Designing an antibody Fv against an HsdR N-terminal domain protein

Our target was a type I restriction enzyme HsdR N-terminal domain-containing protein from Chitinophagaceae: MITINYPKFNFKIKEEKSKKLIFDEVRKLWVRLTPEEWVRQNFLQYLIQQKHYPASLIAVEKEIFIADVKKRCDIIIYKNSQPFIIVECKEMNVPINEKVINQILTYNQSLRVAILIITNGNSTFAYETLTQKTLTDIPEFNIA

Our starting binder was this antibody Fv: VH: EVQLQESGPSLVKPSQTLSLTCSVTGDSVTSRVWSWIRKFPGNKLEYMGYIGPDGSTSYHPSLKSRISITRDTSKNQYYLQLNSVTTEDTATYYCASNALGVWGAGTTVTVSS VL: DIVLTQSPATLSVTPGDSVSLSCRASQSLFSLLHWYQQKSHESPRLLIKYAKFRESGIPSRFSGSGSGTDFTLSINSVETEDFGMYFCQQVINEIKTFGGGTKLEIK

Folding the sequences together gives this model.
């Protein structure tokens, strides 16, 4: 498991009719600020600001086809016009346990992505499919 | 279809260096993680190490001081070098892709004086 | 330093019997474990990826189950071509260690 110490990112947050909204800089729209959305937004900014992934290569809550199976992915990072990293986000109270990890490994049967990630804000699991190993850190963006 | 074929000597004397070649067909030696695995007498398997797409390597800790895995991209081959062998290194040596589940036929190496 | 313990070491059965082979890990692997078959004079053959996903071309009589530290390979109605060695392999770390193997032999 990886522990990420998130910097204090500058988010745009507003209230409408007693509901909190957060601005998603990737999708360019306001979304409801739920506990899971908070995890997703922090992880997005971590990828962009700390790991230097270009925002233009990131898709959020996108439906894709993986070996003819339709999946809605929380975060997808592209490289060379192909899905490269898939991230599943959970709220902090959902433990990253064997059940959750087994679900993402089910996607691995149909996935051709290099890295599988699950995060709940407290703990992050990352698996590199080419080397078949867990990672101790989220890799920085590398053009090559 | 990906195929792997080991080649090298079948007999090596103690204290010498064991050198093996794996020829890869149907894929590039730079496209995957390629491994060396050996099977001892008594049917025990040992994962020796690998070379990755970027040329980085990782080795079993017990072999770290004696092992080297290299490649030649122009020949589409990768290599095992094991220094200072003893009779305990007698085994069948396989090249493999763990991700594909593809193994070579294996080559038996005996270390004997 | 992950130890994989396979049991039994040898399993003698008659064709048509159903069997279960055990692999126990010294620490949790989640589902990051593969199963291999090796027949005499052949290279190992990948049967099951990630504890439960049968490889293409593997007969449906083979199935895998378990997670964490306890894993099982099941063979429903053993056929004569199934006799040989079976190995589990952890795929959580860079160095992929194997279990000691189970020999499946004719009774």

Numbering runs sequentially along each chain; binder residues carry VH or VL, and all others belong to the target. Every structure and binding outcome here was computed, and none came from an experiment.

Picture the site in two parts. One was helical, presenting E98, I101, N102, L105, N108 and Q109 mainly to the first two VL CDR loops. The other comprised strand residues F125, Y127 and Q132 to T134, with T129, L130 and T131 in the loop between. There CDR-L3 met the strands, and VH V33 rested on L130 and T131. Each step made substitutions in the baseline, the best design up to that point.

Step 1. With VL L32Y/V91L, the Fv was predicted to bind far more loosely. VL L32 had rested against L105 and Y127, while VL V91 touched Q132 and hydrogen-bonded to Y127 through its backbone. Both substitutions added bulk, so crowding was plausible, but the variant gave no reliable pose to check. The baseline stood.

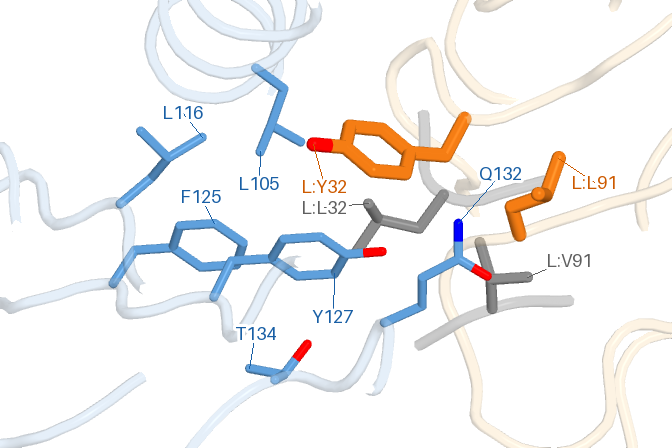
VL L32Y/V91L near target L105, Y127 and Q132, with old side chains in gray, new ones in orange and target residues in blue. Only one of the repeated predictions is pictured each time, with dashes for its possible hydrogen bonds; the text counts only contacts that most of the models share.

Step 2. The VL F30M/H34L/K96P variant was severely impaired in predicted binding and was dropped. VL F30 had lain across E98, I101 and F125. VL H34 had hydrogen-bonded to Q132, and VL K96 to the backbone of T131 and Q132, bonds that leucine and proline side chains cannot make. The variant could not be placed confidently, and no single substitution could be blamed.

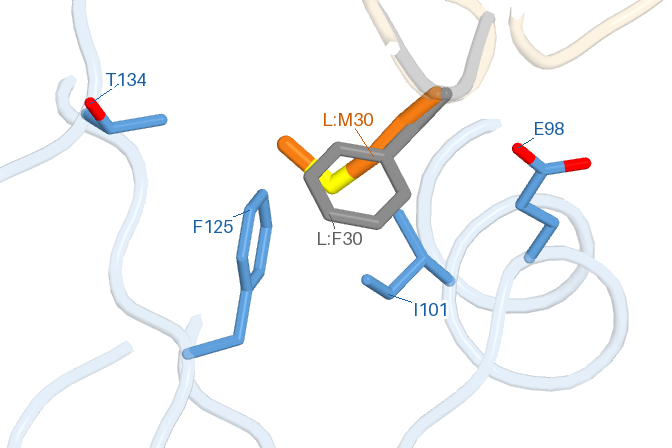
VL F30M, laid onto the earlier design's pose, near target E98, I101 and F125.

Step 3. Relative to the baseline, VL F30L/S31K was expected to bind much worse. Leucine removed the aromatic ring beside I101 and F125, and a long, charged lysine replaced the serine bonded to N102. Either might have spoiled the fit to the helix, though no dependable complex emerged. Neither was kept.

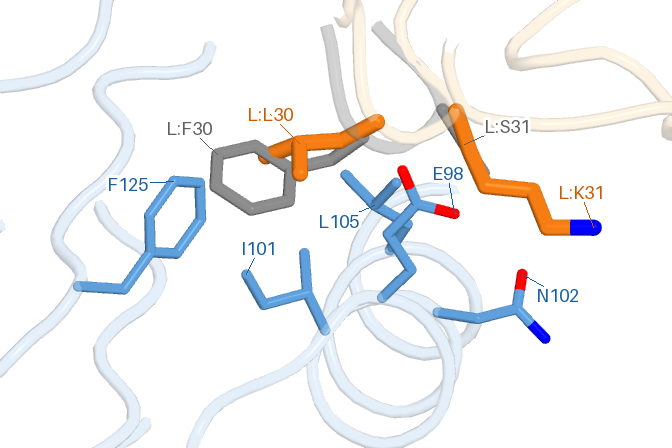
VL F30L/S31K beside target E98, I101, N102 and F125.

Step 4. For VL E94Y/K96D, the computed verdict on binding was sharply worse, and the baseline stayed. Tyrosine removed the charge behind the salt bridge from VL E94 to K133. Aspartate, short and negative, could not donate hydrogen bonds to the T131 and Q132 backbone as lysine could. With the new pose uncertain, these were likely causes only.

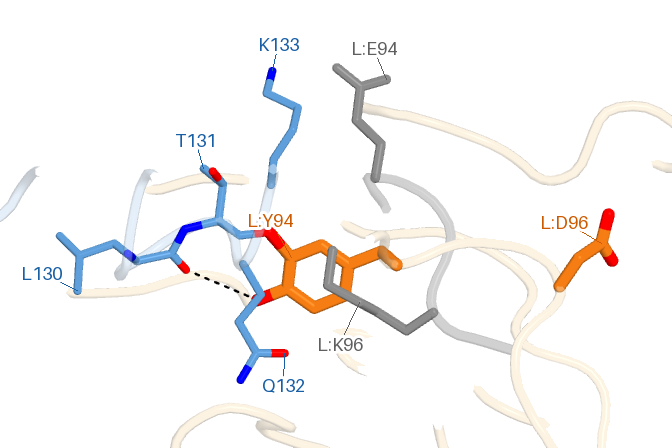
VL E94Y/K96D beside target T131, Q132 and K133.

Step 5. Modelled engagement of the target by the VH A99Q/VL F53L/VL I92E variant waned greatly, and it was set aside. VH A99 had only grazed L130 and Q132, VL F53 had leaned on T106 and Q109, and VL I92 had held T134 through packing and backbone hydrogen bonds. Three loops changed together, and no trustworthy pose showed which mattered.

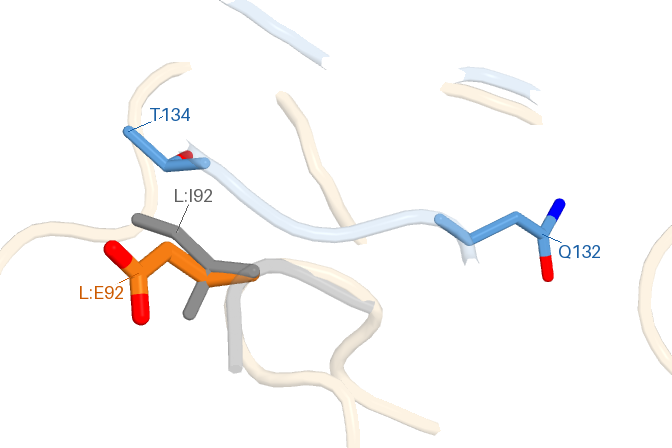
VL I92E near target Q132 and T134.

Step 6. Following VL V91N/I92W/E94Q, predicted binding was greatly reduced. The backbone bond to Y127 and the backbone pairing with T134 survived. However, another bond to T134 disappeared, VL N91 and VL K96 did not pack against Q132, and neutral VL Q94 touched K133 without a salt bridge. Those losses together probably explained the drop, and the baseline held.

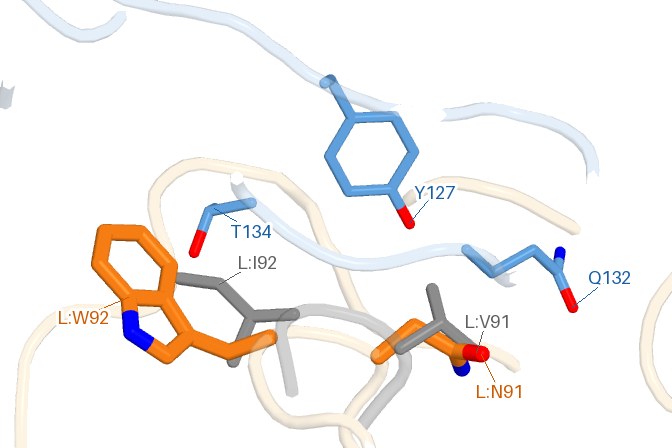
VL V91N/I92W near target Y127, Q132 and T134.

Step 7. With VH S58A/VL N93A, the Fv was predicted to bind more tightly. Before and after, VH position 58 had no stable contact, and VL position 93 merely brushed Q132 and K133. Elsewhere, VL L32 gained packing with F125 and VL S67 with E98, while VL S28 lost its hydrogen bond to E98. The substituted residues' own contacts did not explain the gain. Both alanines entered the baseline.

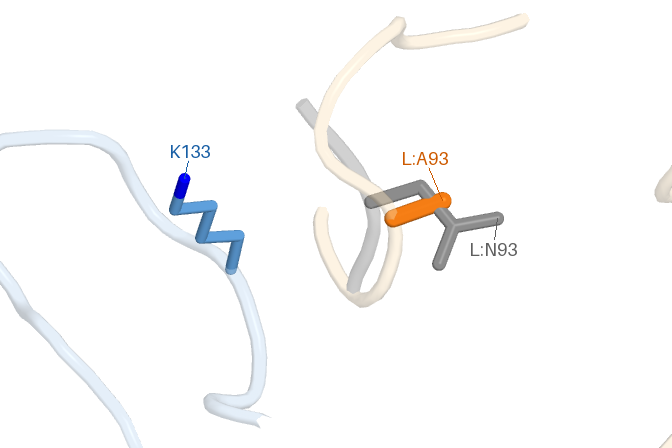
VL N93A beside target K133.

Step 8. The VH N98Y/VL V91M variant was badly impaired in computed binding and was discarded. Both original residues had met Q132, VH N98 by a hydrogen bond and VL V91 by packing. Larger side chains may have crowded that glutamine, although there was no convincing pose to inspect.

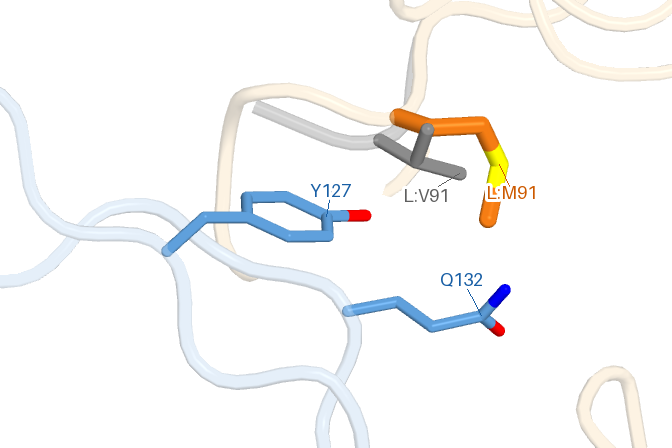
VL V91M near target Y127 and Q132.

Step 9. Against the baseline, VL F30N/K52L was expected to bind far worse, and it went no further. VL K52 had scarcely reached N102, so the likelier cause was trading the broad ring of VL F30, over I101 and F125, for a small polar amide. The variant's placement was unresolved, and neither substitution was tried alone.

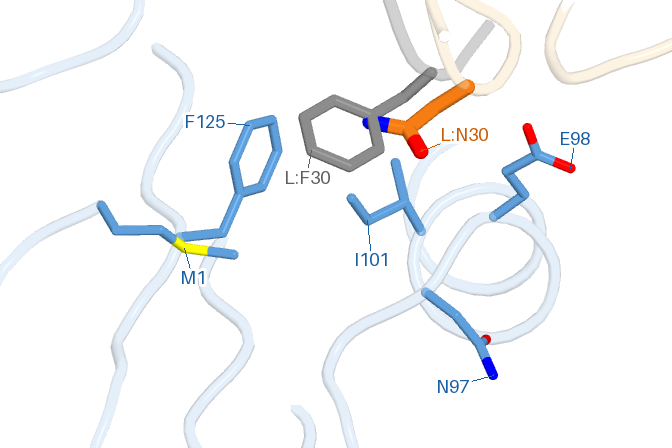
VL F30N near target E98, I101 and F125.

Step 10. For VL V91A/I92K, the computed verdict was improved binding. VL A91 kept the backbone bond to Y127 and the packing against Q132, suggesting that a methyl group sufficed. VL K92 gave up packing against T134 but retained the backbone pairing. Further away, VH Y50 settled against T131 and VL S28 regained its bond to E98, while VH P53 lost its packing with L130 and VH N98 its bond to Q132. This mixed exchange offered no single explanation. The pair joined the baseline.

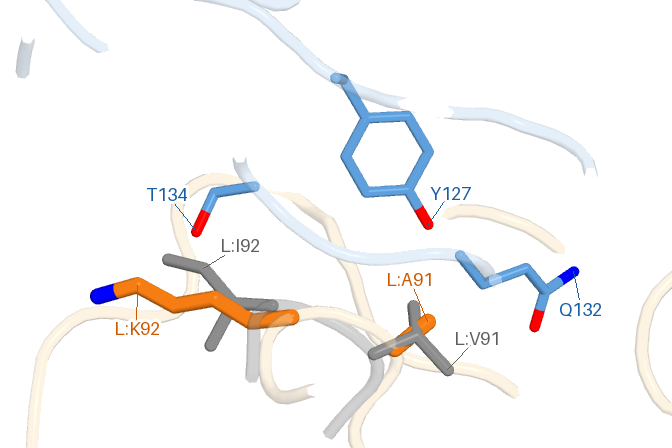
VL V91A/I92K near target Y127, Q132 and T134.

Step 11. Modelled engagement by the VH R32N/VL F30Y/VL Y50D variant intensified. VL Y50 had rested on Y127, whereas VL D50 hydrogen-bonded to N108 and Q109, whose amides suit a carboxylate. VL Y30 preserved the ring's packing with E98, I101 and F125, and VH position 32 went from no stable contact to grazing L130. VH N98 gained a bond to the T131 backbone, VH A99 packed against L130, and VL S31 added a backbone bond to N102, though VL S67 lost a bond to E98. The new polar contacts plausibly helped, but credit belonged to the set, and all three were carried forward.

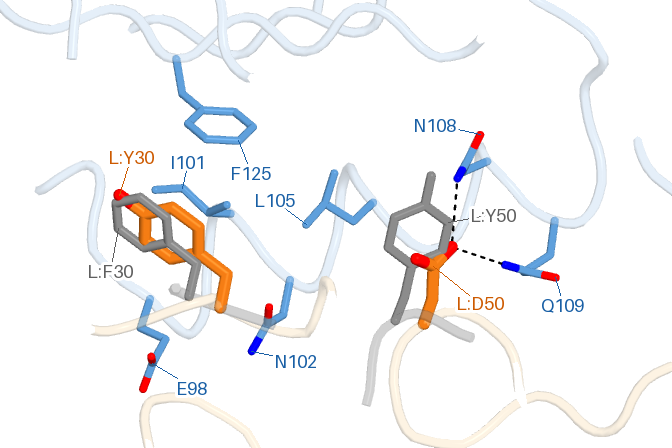
VL F30Y/Y50D with target E98, I101, N108, Q109 and F125.

Step 12. Following VH N98Y/VL H34Q/VL A91M, predicted binding fell steeply. VL M91 kept the alanine's contacts, but VH Y98 and VL Q34 only skimmed Q132. Their predecessors' hydrogen bonds to it were gone, as was the bond from VH N98 to the T131 backbone. VH Y50 and VH A99 also lost their packing, which new contacts by VH P53 and VL D50 apparently could not offset. The baseline remained.

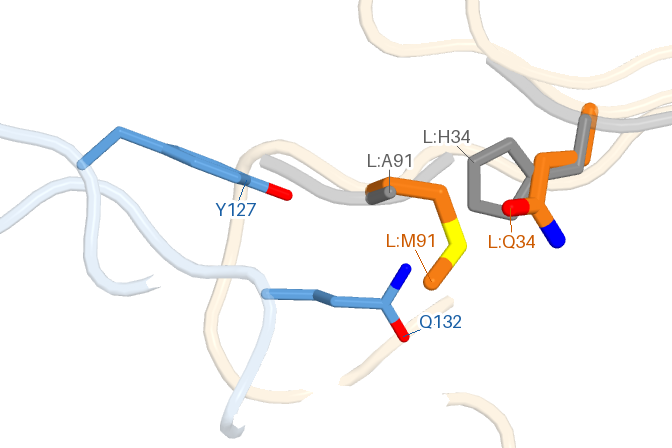
VL H34Q/A91M near target Y127 and Q132.

Step 13. With VH N98H/VH A99Y/VL S28H, the Fv was predicted to bind more loosely. VH H98 lost the bonds to T131 and Q132, and VH Y99 traded packing against L130 for glancing contact with T129 and Q132. VL H28 kept the bond to E98 and added packing, and VL S67 bonded to E98 again. The CDR-H3 losses seemed to outweigh those gains, and nothing was retained.

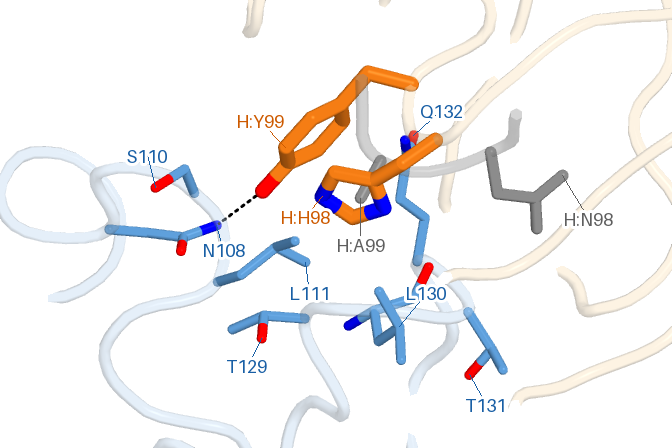
VH N98H/A99Y near target T129, L130, T131 and Q132.

Step 14. The VH N98A/VL Y30W/VL S31K variant was heavily impaired in modelled binding and was rejected. Alanine removed the amide bonded to the T131 backbone, tryptophan may have been too large beside I101 and F125, and lysine again replaced the serine bonded to N102. Without a credible pose, their contributions could not be judged.

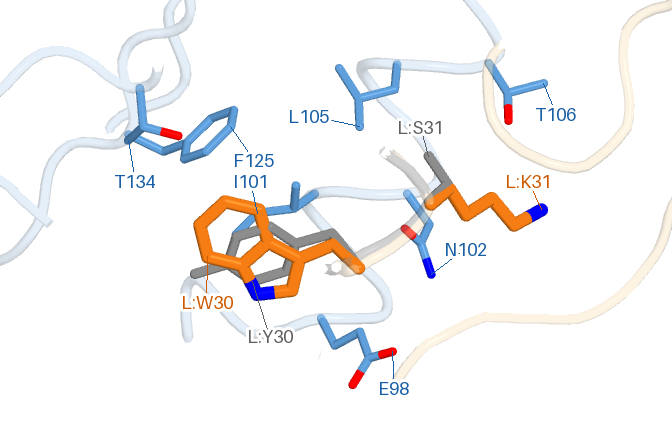
VL Y30W/S31K beside target E98, I101, N102 and F125.

Step 15. Relative to the baseline, VH N32G/Y50V/N98Y was expected to bind much worse. VH G32 lost a faint contact with L130, and VH V50 no longer reached T131. VH Y98 lay against Q132 without the asparagine's hydrogen bonds, and VH A99 stopped packing against L130. The grip on the target loop appeared to have loosened, and the baseline was unchanged.

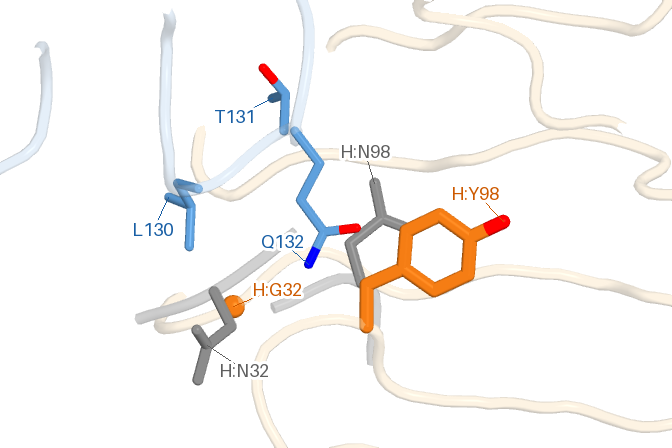
VH N32G/N98Y near target L130, T131 and Q132.

So the best design came from step 11, carrying VH R32N/S58A and VL F30Y/Y50D/V91A/I92K/N93A. It was predicted to bind far better than the start, with a confidently modelled interface. Its sequence was: VH: EVQLQESGPSLVKPSQTLSLTCSVTGDSVTSNVWSWIRKFPGNKLEYMGYIGPDGSTAYHPSLKSRISITRDTSKNQYYLQLNSVTTEDTATYYCASNALGVWGAGTTVTVSS VL: DIVLTQSPATLSVTPGDSVSLSCRASQSLYSLLHWYQQKSHESPRLLIKDAKFRESGIPSRFSGSGSGTDFTLSINSVETEDFGMYFCQQAKAEIKTFGGGTKLEIK

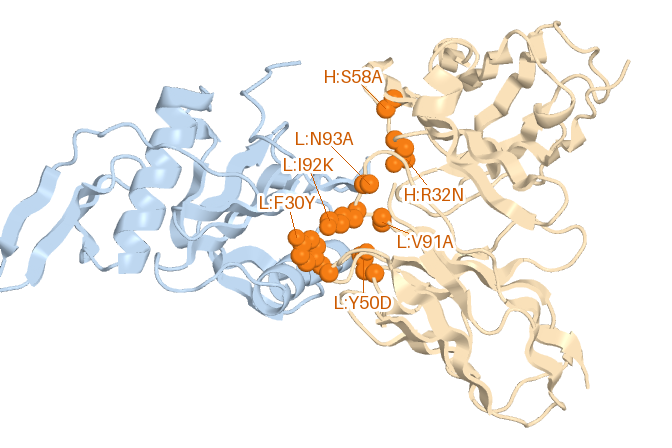
The whole final complex, with the target pale blue, the binder pale orange and side chains that differ from the start as orange spheres.

What, then, did this target want? Substitutions always came in groups, so each preference is an inference. Along the helix, the predictions favored phenylalanine or tyrosine at VL 30 over I101 and F125, serine at VL 31 for N102, leucine at VL 32 against L105 and Y127, and aspartate at VL 50 for N108 and Q109. Around T131 and Q132, they favored the hydrogen bonds of VH N98, VL H34 and VL K96, with VH V33, VH Y50 and VH A99 packing against the loop. In CDR-L3, they favored a small residue at VL 91, backbone pairing with T134 at VL 92, where lysine served, and an acid at VL 94 facing K133. They argued against replacing VH N98, enlarging VL 91 beyond valine, putting lysine at VL 31, or giving VL 30 either tryptophan or a side chain without a ring.